Substitutions in a nanobody designed against the sulfurtransferase TusA

The starting design was a nanobody modelled against TusA from Alphaproteobacteria, with CDR2 and CDR3 making most of the contact. Every structure and binding effect here was computed rather than measured, and may be mistaken. Residues are numbered sequentially along each chain.

Target: MNCDKYYYRVIDLSGLRCPIPVLRLKKELNTEKSGSIIKVFTTDPATLKDFEIFCNKTGDIIIKSFKESDKFVFIIRKKDKL

Starting nanobody: DVQLVESGGGLVNPGGSLRLSCAASGRTISDDAMGWFRQAPGKEREFVVAISYSGGTSDAVSLEGRFTISRDNAKNTVYLQINSLRPEDTAVYYCASAGYGDSDSDDEFEVFDYWGQGTLVTVSS

The two are predicted to dock like this:
């Protein structure tokens, strides 16, 4: 096994305006298995607050968020299910 | 049972304004993302305007800012204000909501979990 096995599934929501990115995130997280990790790109600064509010309510965890070039990046872990 | 019921549609003159209501029951929508869509005869349903979980709003750029969403949490209701009405705005208008739960929907438009039955707006020519 090599280190590139740890690359996250990438979901690019660049160019989408509020509230579409957070609704797309909801759809994408709906198909993720418990504990799976995704990497999400956005460009709308409203996603900083929208993703925080959404994940706080659902129990999904924003492990890390940061800005890279002209994009916002979120590393998100799908909540554990029963 | 969750229901979204649109109202306020009708016949209006070009250049006029109209406010549609979407009353929810079976679910508190104060924390939901909410959207308005429309479907003109013979056309696909299209996005009009939405309000996010944080209260931010976004509209379809082609509609030139004529459509505004707002919500009244005390009444468990969202509104669509339509200004400067044009004949091409004639359509059935639908309200939709997205909660926080997982969804089993396979529909391409399924970012929203619940949909109303629609209210008709007719703009005379």
């Amino acid at each position: 096994m090599n280190c590139d096995k740890y690359y996250y599934r990438v979901i690019d929501l660049s160019g989408l305006r509020c509230p579409i990115p957070v609704l797309r995130l909801k759809k994408e997280l709906n198909t993720e298995k418990s504990g799976s990790i995704i990497k999400v790109f956005t460009t709308d600064p409203a996603t900083l607050k929208d993703f925080e509010i959404f994940c706080n309510k659902t129990g999904d965890i924003i492990i890390k968020s940061f800005k890279e070039s002209d994009k916002f990046v979120f590393i998100i872990r799908k909540k554990d299910k029963l | 049972d969750v229901q979204l019921v649109e109202s306020g549609g009708g016949l209006v003159n070009p250049g006029g304004s109209l406010r549609l209501s979407c009353a929810a029951s079976g679910r508190t929508i104060s924390d939901d993302a909410m959207g308005w869509f429309r479907q003109a005869p013979g056309k696909e349903r299209e996005f009009v305007v939405a309000i996010s979980y944080s209260g931010g709003t976004s509209d379809a750029v082609s509609l030139e800012g004529r459509f505004t969403i707002s919500r009244d949490n005390a009444k468990n209701t969202v509104y669509l204000q339509i200004n400067s009405l044009r004949p091409e705005d004639t359509a059935v208008y639908y309200c939709a909501s997205a909660g926080y739960g997982d969804s089993d929907s396979d529909d391409e438009f399924e970012v929203f979990d619940y949909w109303g039955q629609g209210t008709l707006v007719t703009v005379s020519s």

CDR2 lay against the target's Arg17 to Pro19 loop and the nearby helical surface around Asp50. CDR3 covered the target's Leu23, Lys26, Lys27 and Asn30, and set its Tyr100 against the target's Phe54, Lys57 and Thr58. The binder's Asp31, Asp102, Glu110 and Asp113 paired with target lysines. Each mutant was compared with the parent, the best design up to that point.

Ser103 to Val, in CDR3, came out ahead in the prediction and became the parent. Serine had made a backbone hydrogen bond to the target's Asn30, whereas valine only grazed Lys26, Lys27 and Asn30. The binder's Gly99 gained a backbone hydrogen bond to Lys26 while its Asp102 lost a salt bridge to Lys81, so the benefit may have come from the loop resettling.

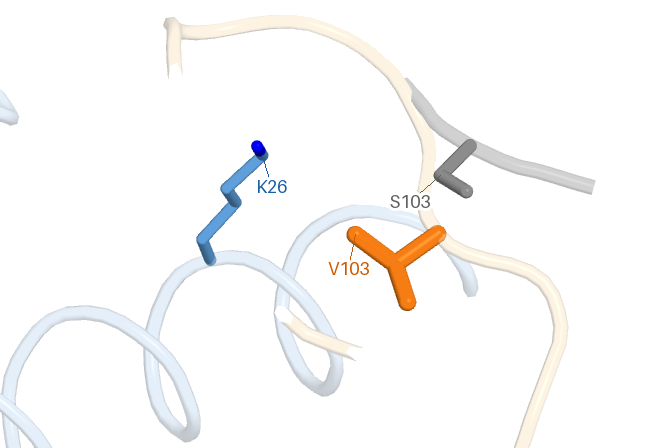
Ser103 to Val near the target's Lys26, with the old binder laid onto the new pose, the old side chain gray, the new one orange and target residues blue. In every panel, a dashed line is a polar contact in that particular model; some don't hold up in repeat predictions, and the text doesn't count them.

Ala98 to Leu with Val111 to Asp fell behind in the prediction. Both original CDR3 residues had rested on the target's Leu23. The mutant could not be placed reliably, so its contacts offered no explanation.

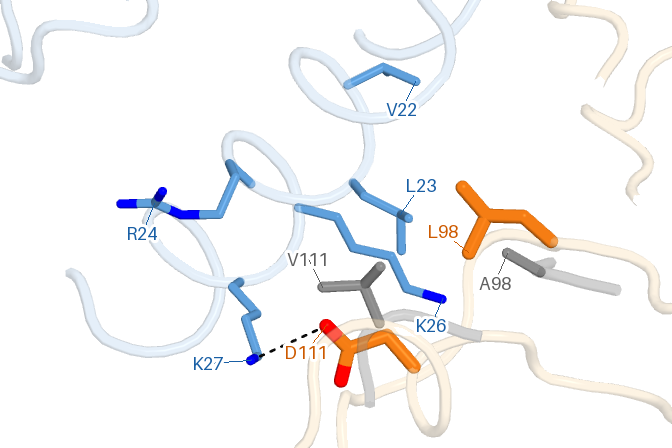
Val111 to Asp and Ala98 to Leu, with the target's Leu23, Lys26 and Lys27.

Asp102 to His, Val103 to His and Val111 to Trp together came out far behind, again without a dependable pose. The mutant gave up an acid and put a bulky ring where valine had met the target's Leu23, but no single substitution could be blamed.

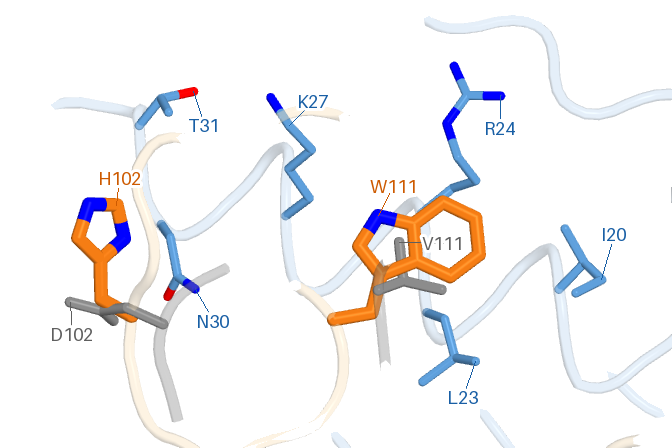
Val111 to Trp and Asp102 to His, with the target's Leu23, Lys27 and Asn30.

Ser52 to Gly, Ala98 to Met and Gly101 to Ser put the next mutant far ahead in the prediction, and all were kept. Where alanine had reached only the target's Leu23, methionine also lay against Lys26 and Phe54, with a backbone hydrogen bond to Lys26. A long, flexible, nonpolar side chain plausibly filled this space better, though the credit belongs to the set. Gly52 gave up serine's hydrogen bond to the target's Asp50, and Ser101 made only glancing contact. CDR2 also adjusted, its Ser58 gaining a hydrogen bond to the backbone of the target's Arg17.

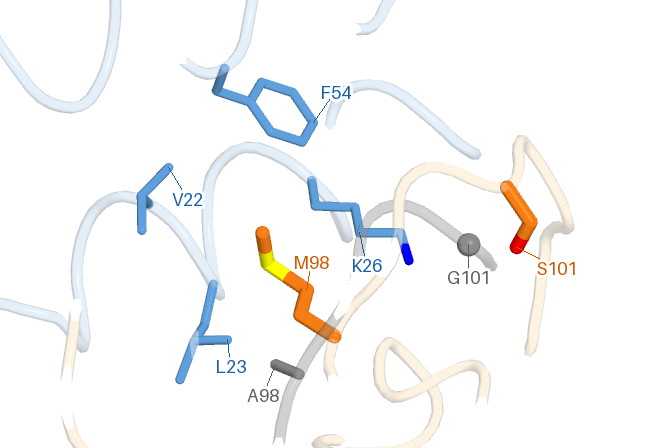
Ala98 to Met and Gly101 to Ser, with the target's Val22, Leu23, Lys26 and Phe54.

Tyr100 to Phe came out about level, and the parent stayed. Either ring sat against the target's Phe54, Lys57 and Thr58, suggesting that the hydroxyl added little.

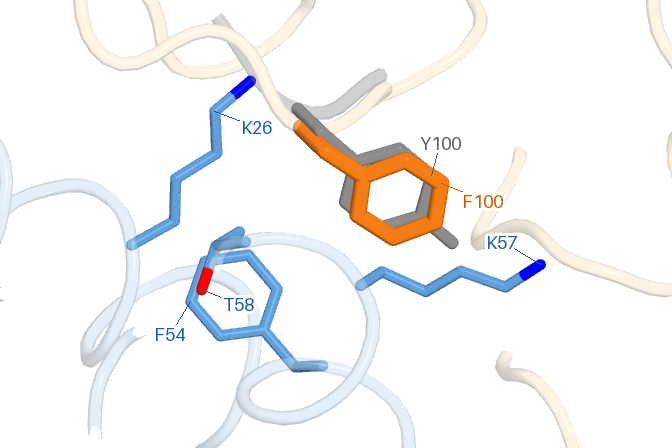
Tyr100 to Phe, with the target's Phe54, Lys57 and Thr58.

Ser54 to Thr with Ser58 to Thr, both in CDR2, moved ahead in the prediction and gave the new parent. Like serine, the binder's Thr58 hydrogen-bonded to the backbone of the target's Arg17 and Cys18 and touched Ile20, while Thr54 only brushed the target's Lys49 and Asp50. Threonine keeps the hydroxyl and is more conformationally restricted, which may have helped, but the contacts scarcely changed.

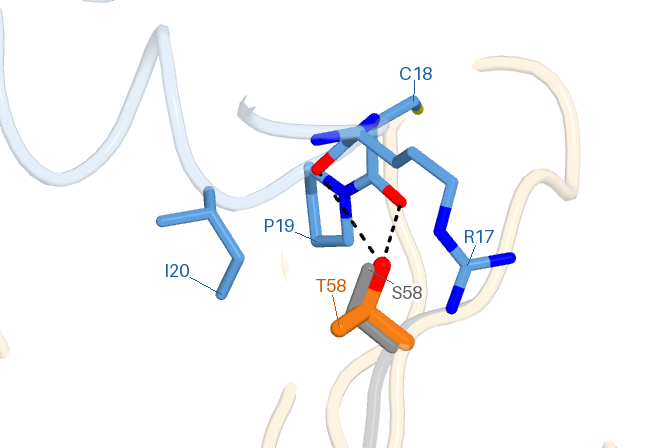
Ser58 to Thr, with the target's Arg17, Cys18, Pro19 and Ile20.

Gly56 to Ser made no real difference to the prediction and was not kept. Serine sat more closely on the target's Cys18 than glycine had, and the binder's Thr54 settled against Lys49, without evident benefit.

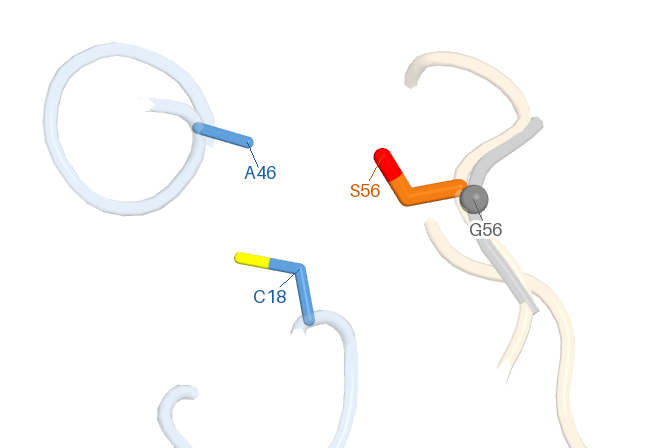
Gly56 to Ser, with the target's Cys18 and Ala46.

Gly56 to Met, Thr58 to Trp and Asp102 to Glu landed far behind. Methionine reached the target's Cys18, and tryptophan lay on Arg17 and Ile20 but lost threonine's hydrogen bonds to the target backbone. In the parent, Asp102 had paired with the target's Lys78, Lys79 and Lys81; the longer glutamate missed Lys81. Either polar loss could have mattered.

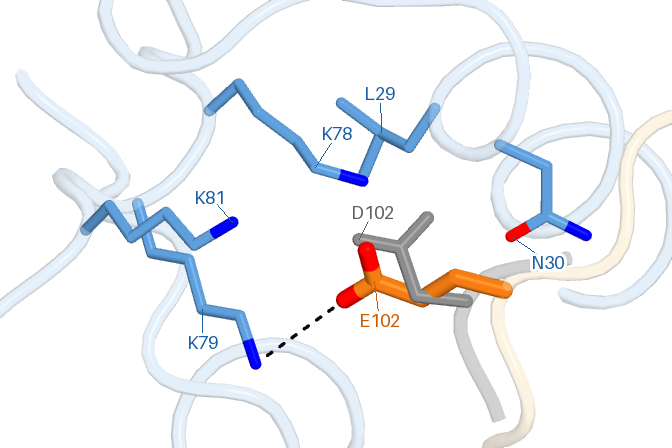
Asp102 to Glu, with the target's Lys78, Lys79 and Lys81.

Tyr100 to Phe, tried on the current parent, again finished about even and was set aside. The ring kept its contacts with the target's Phe54, Lys57 and Thr58.

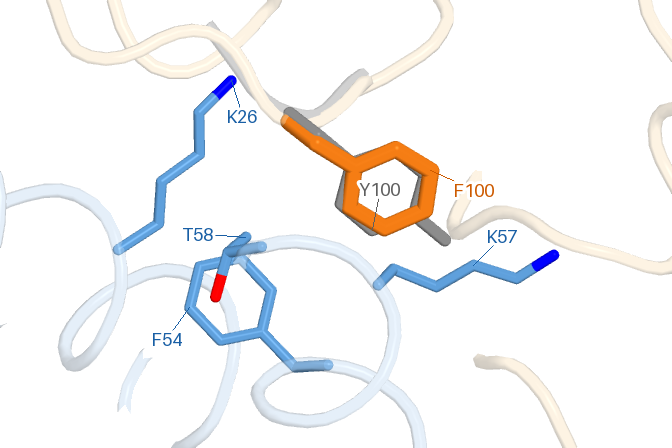
Tyr100 to Phe, with the target's Lys26, Phe54, Lys57 and Thr58.

With Tyr53 to Gln and Asp102 to Asn, the prediction put the mutant behind. Glutamine kept tyrosine's contacts with the target's Val22, Asp50 and Ile53 and hydrogen-bonded to the Asp50 backbone, but lost Phe54. Asparagine replaced the salt bridges to the target's lysine cluster with a hydrogen bond to Lys78. The missing charge seems the likelier cause, though it was not isolated.

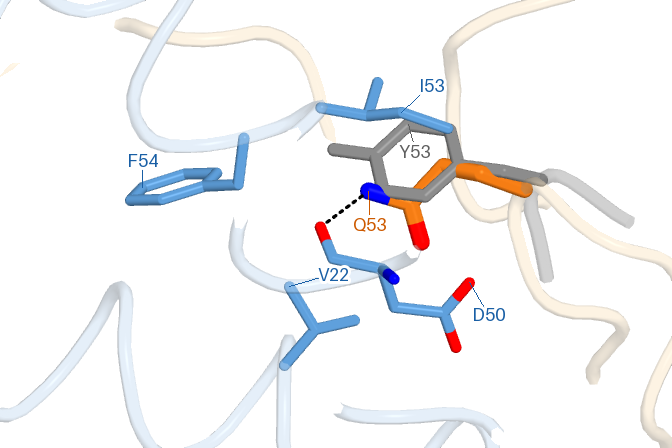
Tyr53 to Gln, with the target's Val22, Asp50, Ile53 and Phe54.

Asp102 to Trp, on its own, came out far behind. The indole lay against the target's Lys78 and Lys81, but the salt bridges were gone, as was the contact between the binder's Asp104 and the target's Thr31. Nonpolar bulk was apparently a poor exchange for a compact acid among these lysines.

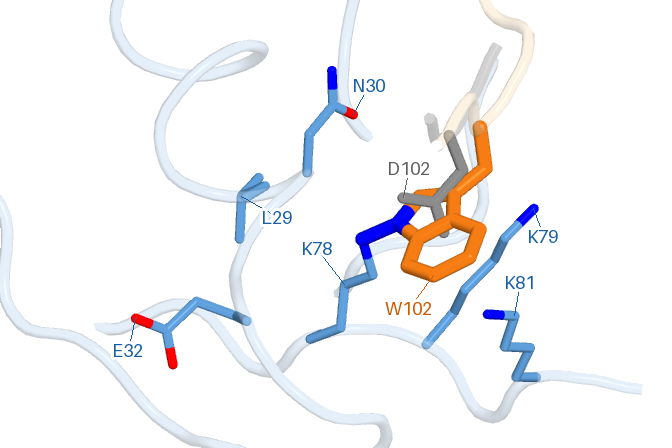
Asp102 to Trp, with the target's Glu32, Lys78, Lys79 and Lys81.

Gly52 to Trp, Ser105 to Tyr and Asp107 to Trp also left the mutant far behind, with an uncertain pose. Gly52 had skimmed the target's Cys18 and Pro19, and the other positions its Lys27. Crowding by the large rings is possible, but remains a guess.

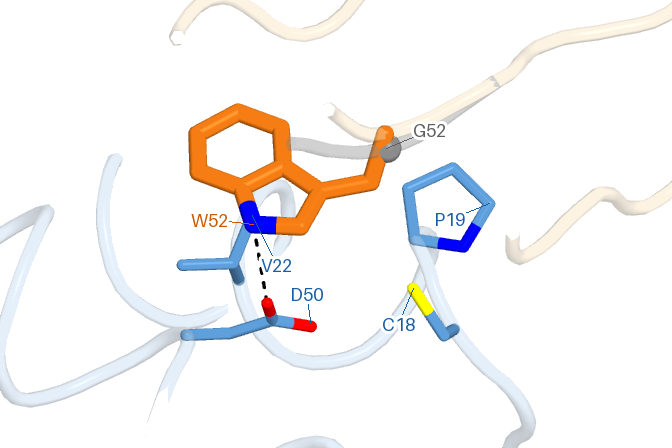
Gly52 to Trp, with the target's Cys18, Pro19, Val22 and Asp50.

Tyr53 to Val ran level with the parent and was not adopted. Tyrosine had spanned the target's Val22, Asp50, Ile53 and Phe54, while valine touched just Ile53. The binder's Asp31 and Thr54 gained contact with the target's Ile53 and Lys49 respectively, perhaps compensating.

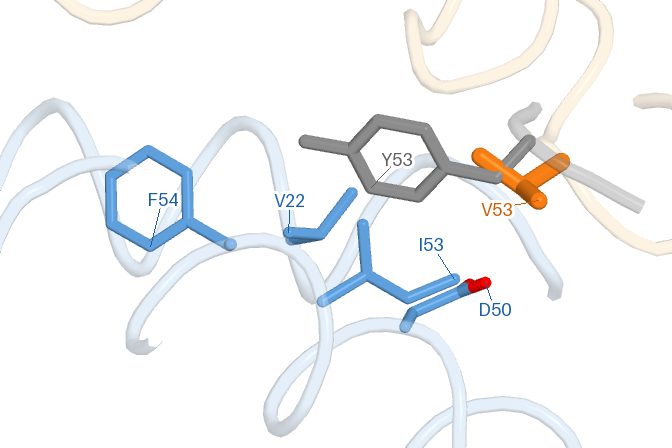
Tyr53 to Val, with the target's Val22, Asp50, Ile53 and Phe54.

Tyr53 to Val combined with Tyr100 to Phe came out ahead in the prediction and became the parent, although neither had helped alone. Val53 again met the target's Ile53, and Phe100 its Phe54, Lys57 and Thr58. Beyond the gains seen with valine alone, the binder's Ala33 now touched the target's Pro19. That hints at closer seating, but does not fully explain the result.

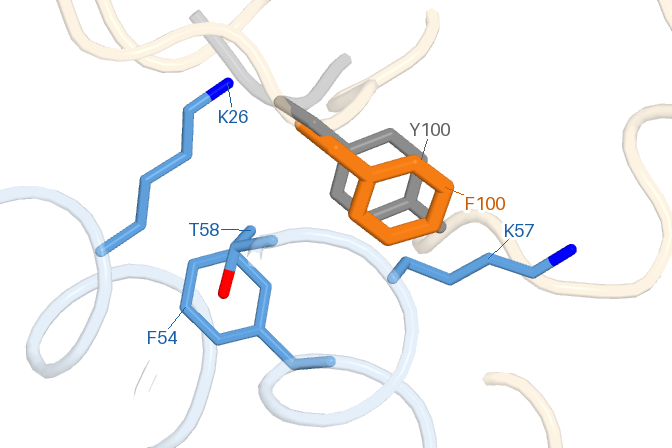
Tyr100 to Phe, with the target's Lys26, Phe54, Lys57 and Thr58.

Thr58 to Trp with Phe100 to Ser dropped far behind. Tryptophan touched the target's Ile20 but again forfeited the hydrogen bonds to the Arg17 and Cys18 backbone. Serine kept only the target's Thr58 among the ring's partners. The target's Lys57 switched its salt bridge from the binder's Asp31 to Asp32 and came near the binder's like-charged Arg27, so both ends of the interface were disturbed.

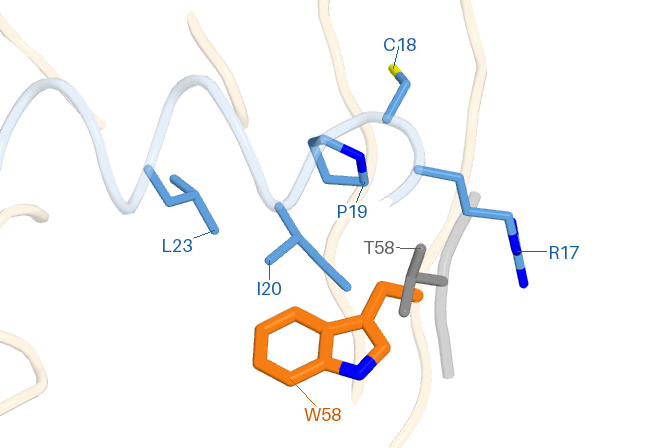
Thr58 to Trp, with the target's Arg17, Cys18, Pro19 and Ile20.

Phe100 to Asn alone came out behind in the prediction. Asparagine stayed against the target's Lys57 and Thr58 and hydrogen-bonded to the Lys57 backbone, but did not reach Phe54. Lys57 changed partners just as it had with serine, suggesting that a ring here both covers the target's Phe54 and helps position its Lys57.

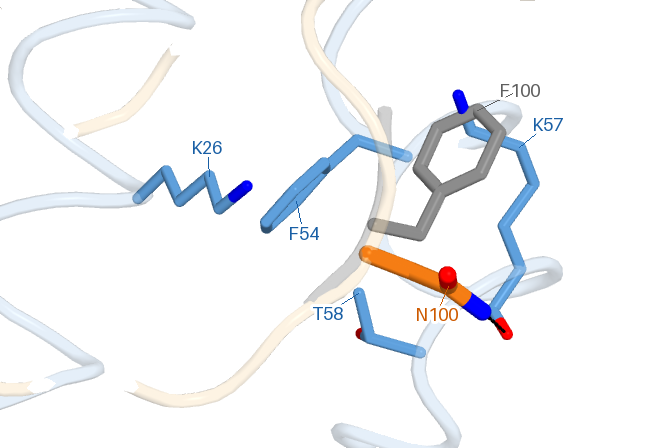
Phe100 to Asn, with the target's Phe54, Lys57 and Thr58.

Val103 to Tyr left the prediction essentially unchanged, and valine was retained. In this parent valine made a backbone hydrogen bond to the target's Asn30, and tyrosine did likewise, as one might expect of a main-chain contact.

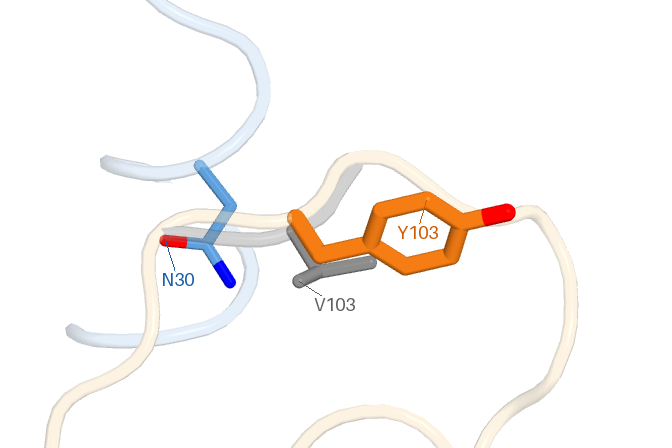
Val103 to Tyr, with the target's Asn30.

Ala50 to Glu, Gly99 to Glu and Asp113 to Gln came out far behind, and no trustworthy pose emerged. In the parent, Ala50 had rested on the target's Pro19, while Gly99 and Asp113 held Lys26 by a backbone hydrogen bond and a salt bridge. Charge against the proline or a weakened hold on the lysine could each have contributed.

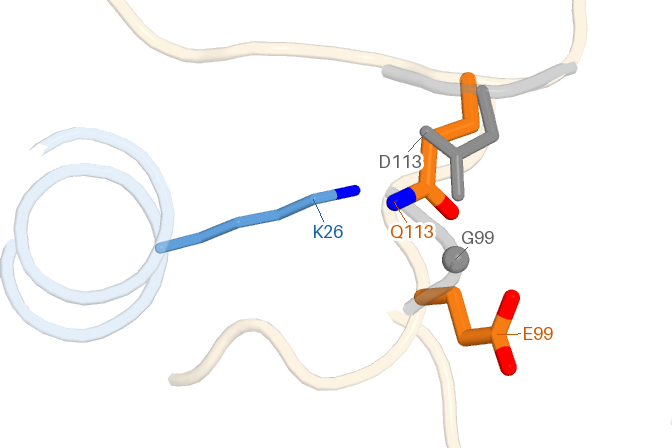
Asp113 to Gln and Gly99 to Glu near the target's Lys26, with the mutant laid onto the parent's pose.

Ser101 to Asp, Val103 to Ser and Val111 to Glu ended about level, and the parent stood. Asp101 remained peripheral, and Ser103 lost the backbone hydrogen bond to the target's Asn30. Glu111 kept valine's contact with the target's Leu23 and backbone hydrogen bond to Lys26, but no longer lay against Lys27. Neither new acid formed a salt bridge, which may be why the added charge brought no net gain.

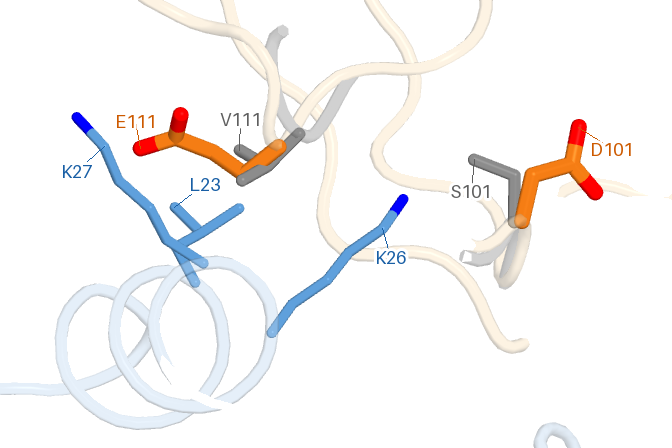
Val111 to Glu and Ser101 to Asp, with the target's Leu23, Lys26 and Lys27.

The best design overall carried Gly52, Val53, Thr54 and Thr58 in CDR2, and Met98, Phe100, Ser101 and Val103 in CDR3. It came out far ahead of the start in the prediction, with a confidently modelled interface.

Final nanobody: DVQLVESGGGLVNPGGSLRLSCAASGRTISDDAMGWFRQAPGKEREFVVAIGVTGGTTDAVSLEGRFTISRDNAKNTVYLQINSLRPEDTAVYYCASMGFSDVDSDDEFEVFDYWGQGTLVTVSS

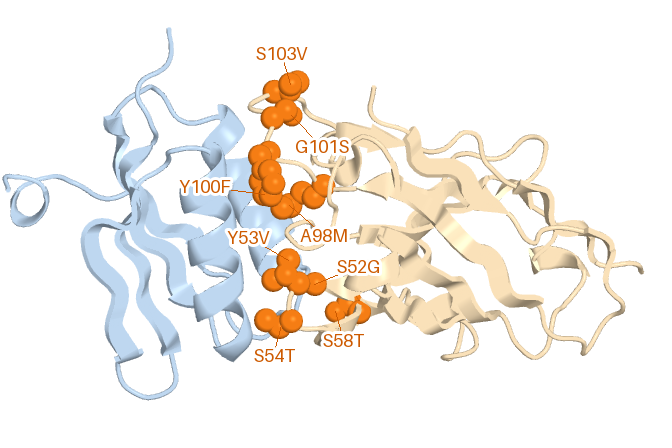
The whole final complex, with the target pale blue, the binder pale orange and side chains that differ from the start as orange spheres.

For this target, the predictions favor a nonpolar center with well-placed polar contacts around it. In the center, methionine at binder position 98 spans the target's Val22, Leu23, Lys26 and Phe54, supported by Val111 and Phe112 on Leu23, and an aromatic ring at 100 covers the target's Phe54 and Lys57. At the edges, the predictions favor aspartate at 102 for the target's Lys78, Lys79 and Lys81, and a small hydroxyl side chain at 58, threonine in the best design, for the Arg17 and Cys18 backbone. That design also keeps small residues at 50 and 52 beside the target's Pro19, Asp31 against Lys57, and Gly99 and Asp113 against Lys26. Positions 53 and 103 appear more permissive. The predictions argue against replacing Asp102 or putting a small polar residue at 100 and, less firmly because they came with other substitutions, against tryptophan at 52, 58 or 111.